The target was a serine aminopeptidase S33 domain-containing protein from Abiotrophia.

Target sequence: MIMPLSKGAYYLEAPGARLGIILCHAYTGSTADVRPQAGLLNRQGYGVLCPLFTGHGTTDIQDILDAGPEIWWRDLEEALAFMKERYDKVLVFGLSMGGVMAMRALCEADSQLVGGGVFNSPVISRDGLQLENRFMSFARYLAEKRGDLPDYLQTEEAVRTAHRQQVADIQAFARGFEDQLASIELPVYIVQSAQDELVDPEAVYDLLEALESAKISFHWCEDNTHVITTNRNRSDFEASLLQFIQVFDD

Starting minibinder: EGRPQNASVELHRELTEEQLKRLEELIEKTNKGEITVREIRKEARDIGIGHVEMSEKEDTVKFIAEPR

A model of the two together, with the target as the first chain:
């Protein structure tokens, strides 16, 4: 009842609306990952909250490395509490690692959480994730922006090692709730980009099989890449997401 | 790995004659319970239908060809 808006979150209020929506950003991303969908959905009359996961949105890669999936789960729990105080029904979605957090939330017995979904999310990842090159490029980019690239480069192998452990921690977090997926009876939206360069697109079928009891809306997007939420050609994805959400308009 | 017993279709764009024939065959296998959900989803995407809705409670699959 007194949940404040978390630091750095992006919230679009919808006074009088009954449905609130949470959109979770990707690992190493920010609320910018999902702001196009937040604006779209808010214009349709929904309250929309994009939490900023601890350590994200700063200029120092160590801030992400000092956090982890348990902290990010706590961040989402706070976002859920915030939205449940303000809307009768809540939906939760996430991109990539944000979808791992969203799916974890859907495992909870919560009458206000009525459904949700994931976009290109490694909830089940058989062959691992191909994140390291992207992460290390991002870490270097941040160091350049701070003007401390020479100092950063002396720590780069420690950063790589910490990143590898953090990816393992994310995967272990997902494995920790995998056996609960069969108990989800809610409507679940799943989109997978065929051209996903970071997550093996074929792994989505393992997730679909694990959701034995859910009411699944599955969308295979032939021409899209990993960060589908900001792809130039995202309109088919956005239309399908809105159609799924509109089912809850009663 | 369920085997649905009911299929339905919602077409919002034209499909080729080949796509329609393959979809009809997929629907028939689905209605007979001869094909798993995993196989159904993969075959639908190979036909060019990327949107599949599944209700385990009703053993129902809905194939949706969205507008382009």
């Amino acid at each position: 009842m007194i949940m404040p808006l978390s630091k750095g979150a992006y919230y679009l209020e919808a006074p009088g609306a009954r449905l609130g929506i949470i959109l979770c950003h990707a690992y190493t991303g920010s609320t910018a990952d999902v702001r196009p969908q937040a604006g779209l959905l808010n214009r349709q009359g929904y309250g929309v909250l994009c939490p900023l996961f601890t350590g994200h949105g700063t200029t120092d890669i160590q801030d992400i490395l000092d956090a982890g999936p348990e902290i990010w789960w706590r961040d989402l729990e706070e976002a859920l509490a915030f939205m449940k105080e303000r809307y009768d029904k809540v939906l939760v979605f996430g991109l990539s690692m944000g979808g791992v957090m969203a799916m974890r939330a859907l495992c909870e017995a919560d009458s206000q959480l009525v459904g949700g979904g994931v976009f290109n999310s490694p909830v089940i990842s058989r062959d691992g994730l191909q994140l390291e090159n992207r992460f290390m490029s991002f870490a270097r980019y941040l160091a350049e922006k701070r003007g401390d690239l020479p100092d950063y480069l002396q720590t780069e192998e420690a950063v790589r090692t910490a990143h590898r452990q953090q990816v393992a921690d994310i995967q272990a977090f997902a494995r920790g709730f995998e056996d609960q997926l069969a108990s989800i009876e809610l409507p679940v939206y799943i989109v997978q980009s065929a051209q996903d360069e970071l997550v093996d697109p074929e792994a989505v079928y393992d997730l679909l099989e694990a959701l034995e009891s859910a009411k699944i809306s599955f969308h295979w997007c032939e021409d899209n890449t990993h960060v589908i939420t900001t792809n130039r050609n995202r309109s088919d994805f956005e239309a399908s997401l809105l159609q799924f959400i509109q089912v809850f308009d009663d | 790995e369920g085997r649905p017993q009911n299929a339905s279709v919602e077409l919002h764009r034209e499909l080729t004659e080949e796509q329609l024939k393959r979809l009809e065959e997929l629907i028939e296998k689905t209605n007979k319970g001869e094909i798993t959900v995993r196989e159904i989803r993969k075959e639908a995407r190979d036909i060019g239908i990327g949107h599949v809705e599944m209700s385990e409670k009703e053993d129902t699959v809905k194939f949706i060809a969205e507008p382009r």

All structures here were computed rather than measured, so every effect on binding is a prediction.

## Step 1: S55E

Ser55, on the binder's second strand, had no steady contact with the target. S55E was flagged as a possible affinity loss against the starting design, which remained the baseline. The variant could not be placed reliably on the target, so no contacts could explain the drop.

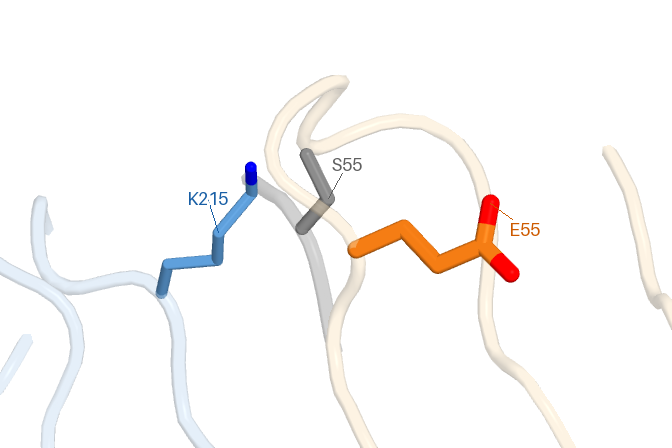
S55E laid onto the earlier design's pose near target Lys215, with the old side chain in gray, the new one in orange and the target in blue. The close-ups each come from a single predicted structure, whose polar contacts are dashed; the discussion ignores those that don't recur across predictions.

## Step 2: R38L

Arg38, on the binder's second helix, lay against the target's Tyr205 and Glu209 and formed salt bridges with Asp206 and Glu209, despite the like charge of target Arg126 nearby. R38L left the predicted hold looser and was dropped. Its pose was uncertain, but leucine cannot pair with acidic groups, which probably mattered.

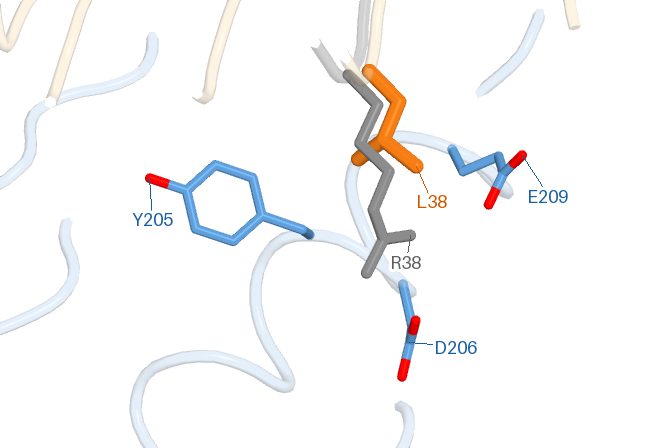
R38L beside target Tyr205, Asp206 and Glu209.

## Step 3: E1M

Glu1, at the binder's N-terminus, made no lasting target contact. With E1M, predicted binding got much better, and this became the baseline. Met1 rested against target Glu209, while binder His51 lost its hydrogen bond to target Ser217. Removing a negative charge near an acidic surface may have mattered more than the new contact.

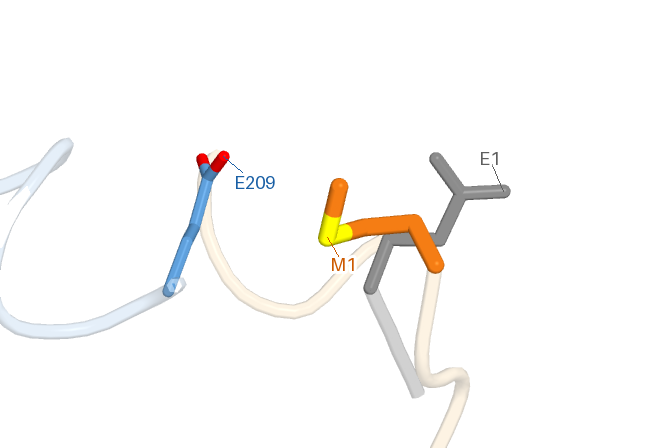
E1M beside target Glu209.

## Step 4: R41V

Arg41, on the binder's second helix, sat against the target's Tyr205, Leu208 and Phe218. Swapping in valine gave a stronger predicted binder, and R41V was carried forward. Val41 kept the same partners, and binder Met54 gained contact with target Leu208 and Ile216. This hydrophobic patch probably preferred an uncharged side chain.

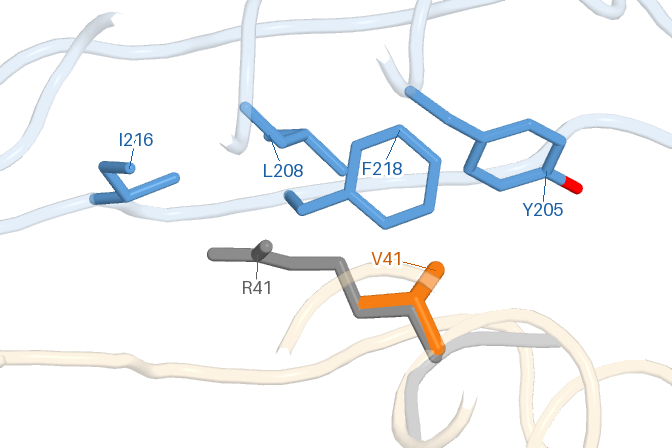
R41V with target Tyr205, Leu208, Ile216 and Phe218.

## Step 5: S55W

Binder Ser55 now just grazed the target's Ala214 and Lys215. S55W was flagged as probably neutral for affinity and was not kept. The indole lay against Lys215, apparently adding little at this edge of the interface.

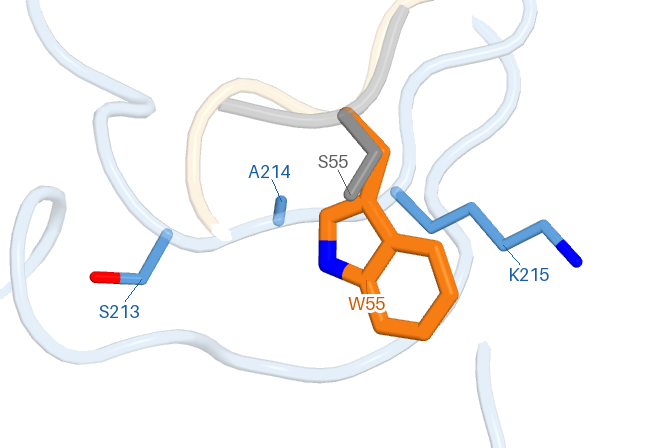
S55W near target Ser213, Ala214 and Lys215.

## Step 6: E58Q

Glu58, in a binder loop, only brushed target Lys215. E58Q left the modelled hold about as it was, and the baseline stood. Gln58 hydrogen-bonded to the target backbone at Leu208 and Leu211, and binder Glu56 met target Lys215, but binder Lys57 lost its salt bridge to target Glu185. These changes may have cancelled out.

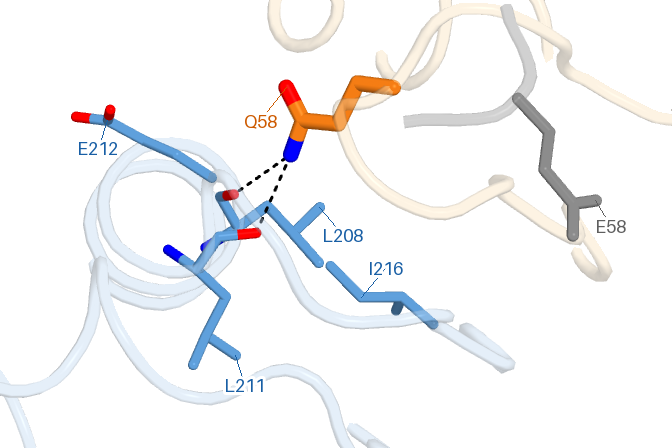
E58Q with target Leu208, Leu211, Glu212 and Ile216, the old binder laid onto the new pose.

## Step 7: I35L

Ile35 sat in a binder loop with no steady target partner. For I35L, predicted binding stayed about where it was, and isoleucine was retained. Leu35 also stayed clear of the target, as suited a conservative swap outside the interface. Binder Met54 lost contact with target Leu208 at no evident cost.

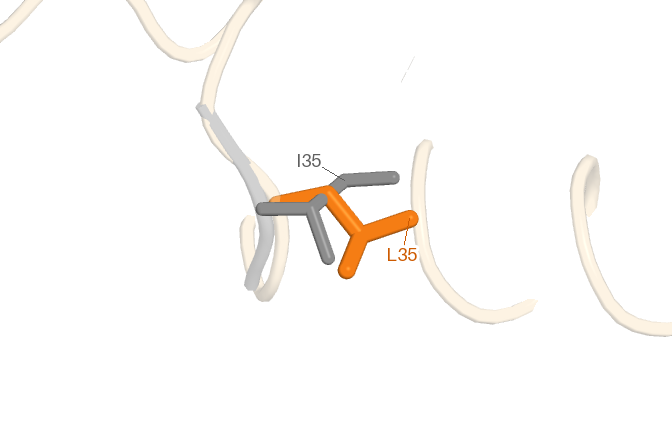
I35L, with no target residue close enough to be drawn.

## Step 8: R38H

Binder Arg38 still touched target Tyr205 and formed salt bridges with Asp206 and Glu209. Swapping in histidine gave a weaker predicted binder, so arginine stayed. His38 kept contact with Tyr205 and Glu209 but made no salt bridges, and binder Met54 slipped off target Leu208. Together with R38L, this suggested that the position needed a long, positively charged side chain.

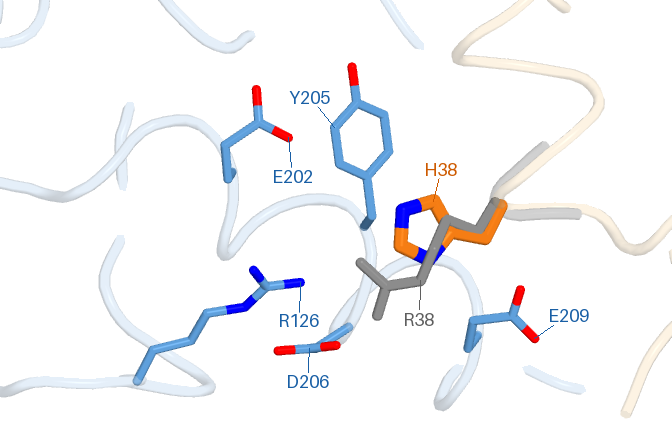
R38H among target Arg126, Glu202, Tyr205, Asp206 and Glu209.

## Step 9: R45F

Arg45, further along the binder's second helix, formed a salt bridge with target Glu202, hydrogen-bonded to Tyr205 and leaned on Trp220. R45F was flagged as a possible affinity loss and discarded. Phe45 touched the target's Trp220 and Glu222, and binder Met54 again left target Leu208. Aromatic packing apparently could not replace arginine's polar bonds.

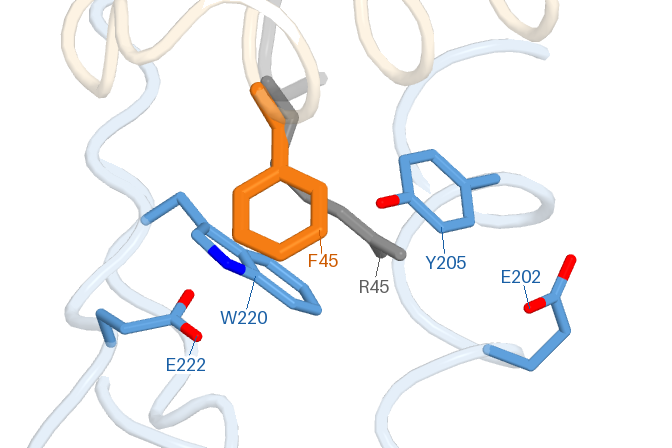
R45F with target Glu202, Tyr205, Trp220 and Glu222.

## Step 10: V41Y and E56V

Binder Val41 sat on the target's Tyr205, Leu208 and Phe218, while Glu56, in a binder loop, lay against target Glu212. Together, V41Y and E56V left the predicted hold tighter, and the pair entered the baseline.

Tyr41 covered the same patch, and Val56 only skimmed Glu212. Binder Val37 gained contact with target Glu209, while binder Met54 lost target Leu208 and Ile216. Either the larger ring or relief of repulsion between the glutamates could have helped, and this step could not separate them.

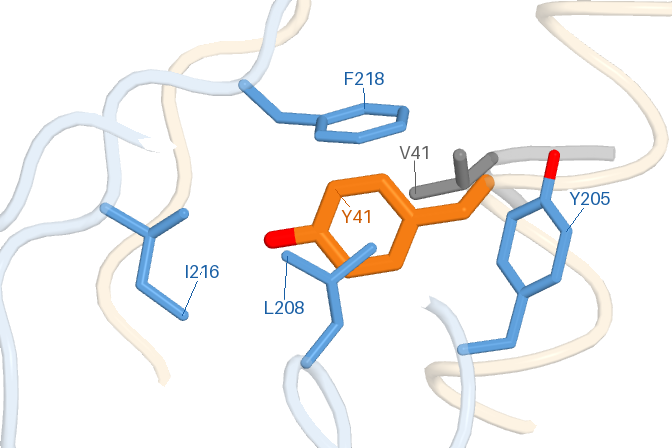
V41Y with target Tyr205, Leu208, Ile216 and Phe218.

## Step 11: K42I and R45G

On the binder's second helix, Lys42 and Arg45 each formed a salt bridge with target Glu202. Lys42 also touched target Tyr205, while Arg45 hydrogen-bonded to that tyrosine and touched Trp220. With K42I and R45G, predicted binding got much worse, and neither was kept.

Ile42 retained Tyr205, but Gly45 made no steady contact. Binder Val37 lost target Glu209, and the hydrogen bond to target Ser217 passed from binder Glu53 to His51. Leaving Glu202 unpaired was a likely cause, and glycine may also have destabilized the helix, though neither swap was tested alone.

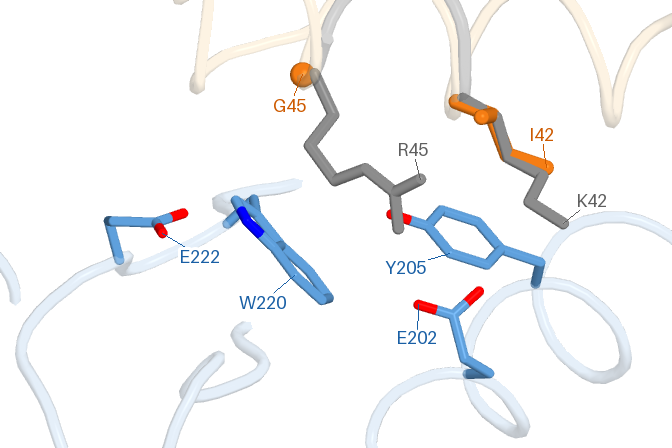
R45G and K42I with target Glu202, Tyr205, Trp220 and Glu222.

## Step 12: E58K

In this baseline, binder Glu58 formed a salt bridge with target Lys215. Swapping in lysine gave an about equally good predicted binder, and E58K was set aside. Lys58 hardly reached Lys215. That a charge reversal was tolerated suggested the bridge contributed little.

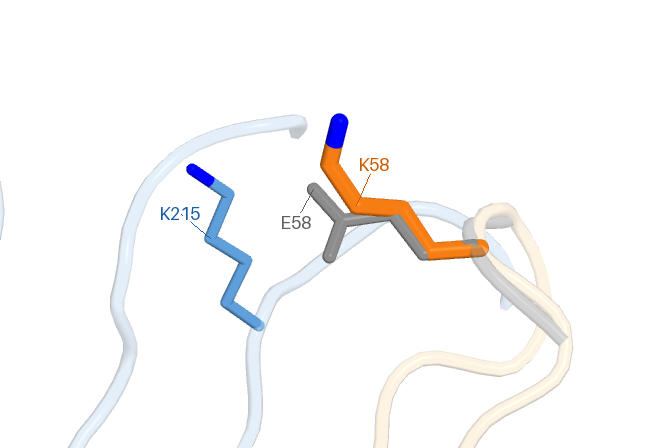
E58K beside target Lys215.

## Step 13: S55D

Binder Ser55 still made only glancing contact with the target's Ala214 and Lys215. S55D was flagged as unlikely to change affinity, and serine stayed. Asp55 was just as marginal. Binder Arg45 settled against target Tyr205, while the binder's Val37 and Glu58 lost their links to target Glu209 and Lys215, respectively. Negative charge alone thus seemed a poor explanation for the S55E result, though that came on an earlier baseline.

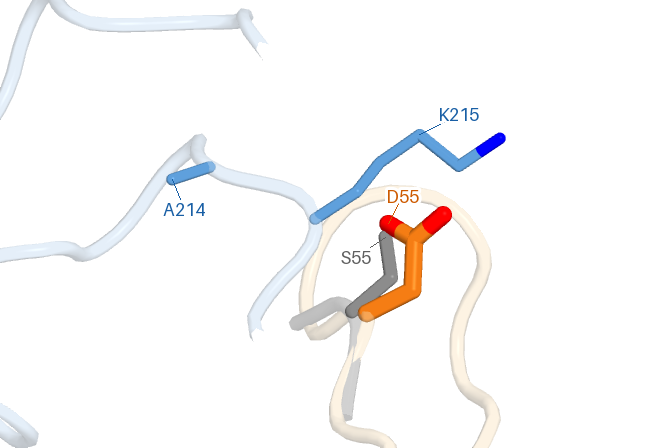
S55D near target Ala214 and Lys215.

## Step 14: G50L

Gly50, just before the binder's second strand, made a backbone-to-backbone hydrogen bond with target Trp220. G50L left the predicted hold essentially unchanged and was not adopted. Leu50 kept that bond and added contact with the target's Trp220 and Glu222. The backbone probably did the useful work here.

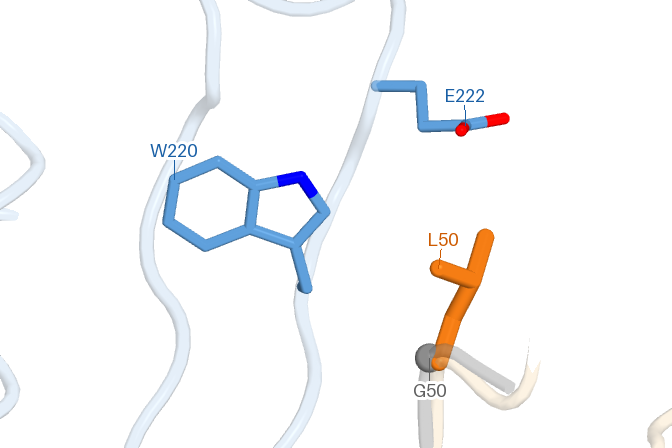
G50L beside target Trp220 and Glu222.

## Step 15: K57N

Lys57, in the binder's loop, formed a salt bridge with target Glu185. For K57N, computed binding stayed roughly level, so lysine remained. Asn57 rested against target Ser213 instead. The lost bridge may have been worth little, as is common for exposed ion pairs.

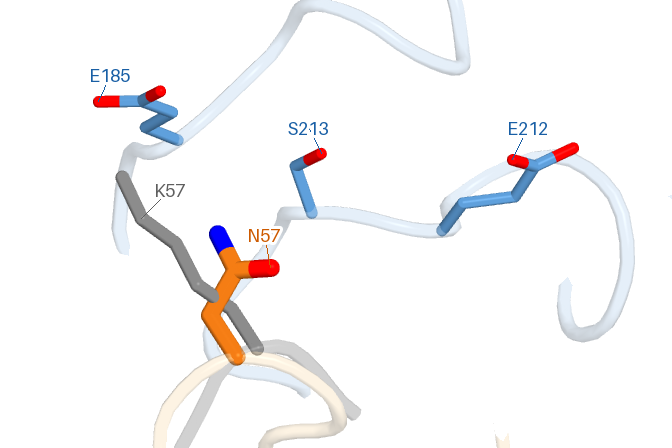
K57N with target Glu185, Glu212 and Ser213.

## Step 16: K42Y and V52E

Binder Lys42 paired with target Glu202 and touched Tyr205, while Val52, on the binder's second strand, hydrogen-bonded backbone to backbone with target Phe218. Swapping in K42Y and V52E gave a much weaker predicted binder, and both were rejected. No dependable pose emerged. Tyrosine could not have kept the salt bridge, and glutamate may have upset the strand pairing, but their separate effects were unknown.

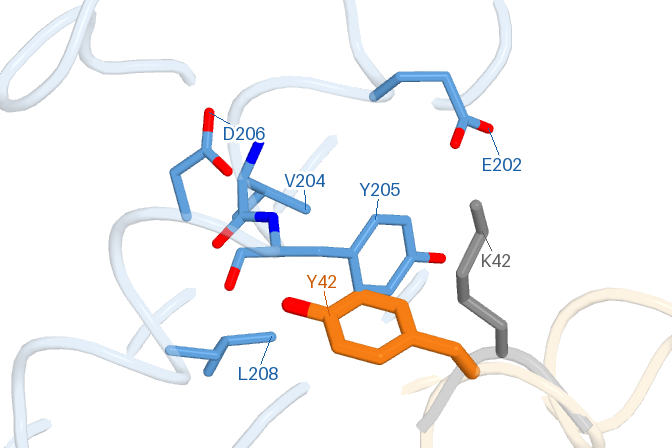
K42Y laid onto the earlier design's pose, with target Glu202, Val204, Tyr205, Asp206 and Leu208.

## Step 17: Y41V

Binder Tyr41 covered the target's Tyr205, Leu208 and Phe218. Y41V was flagged as probably making no difference to affinity, and tyrosine stayed. Val41 touched the same residues, while the binder's Val37, Met54 and Val56 gained contact with target Leu208, Ile216 and Glu212, respectively. Since this undid only one swap from step 10, it pointed to E56V as the likelier source of that gain.

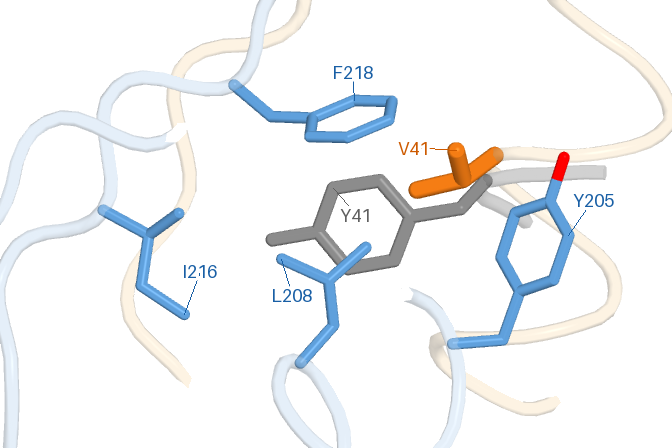
Y41V with target Tyr205, Leu208, Ile216 and Phe218.

## Step 18: M1Q

Binder Met1 now lay against target Glu212. M1Q left the predicted hold about the same, and methionine was retained. Gln1 only brushed target Glu209. This supported the idea that E1M had helped mainly by removing glutamate.

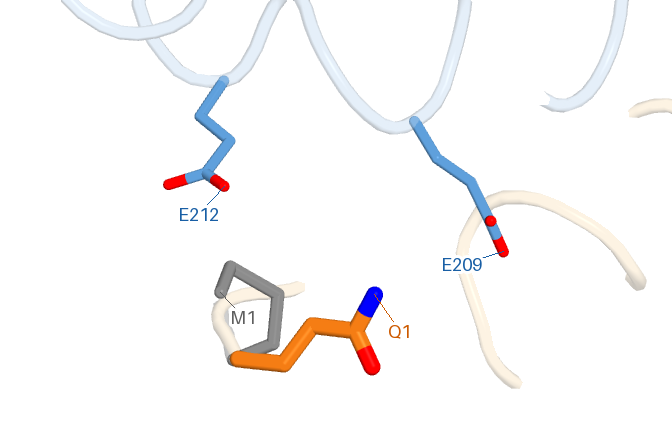
M1Q near target Glu209 and Glu212.

## Best design and what the target favored

The best design came from step 10 and carried E1M, R41Y (by way of valine) and E56V. It had a confidently modelled interface and was predicted to bind far better than the start.

Final sequence: MGRPQNASVELHRELTEEQLKRLEELIEKTNKGEITVREIYKEARDIGIGHVEMSVKEDTVKFIAEPR

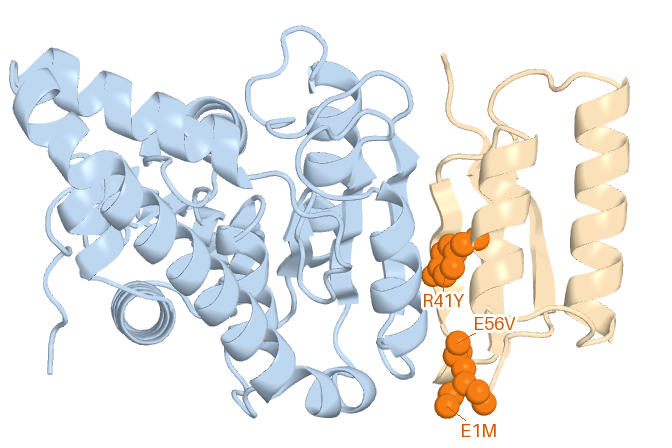
The final complex, with the target in pale blue, the binder in pale orange and side chains that differ from the start as orange spheres.

The predictions favored a binder helix presenting positive charges to the target's acidic helix. Binder Arg38 paired with target Asp206 and Glu209, and binder Arg45 with target Glu202 and Tyr205. Binder Lys42 also paired with Glu202, though it was only ever changed alongside another residue. At binder position 41, uncharged valine or tyrosine suited the target's Tyr205, Leu208 and Phe218. Alongside the helix, the backbone of binder Gly50, Val52 and Met54 paired with target Trp220, Phe218 and Ile216, extending the target's sheet.

The predictions argued against replacing the binder's Arg38 or Arg45 with neutral side chains and against combining K42Y with V52E. They also disfavored glutamate at binder position 1, probably at 56 and, on the starting design, at 55. Extra side-chain contacts at binder positions 50, 55, 57 and 58 brought no clear predicted gain.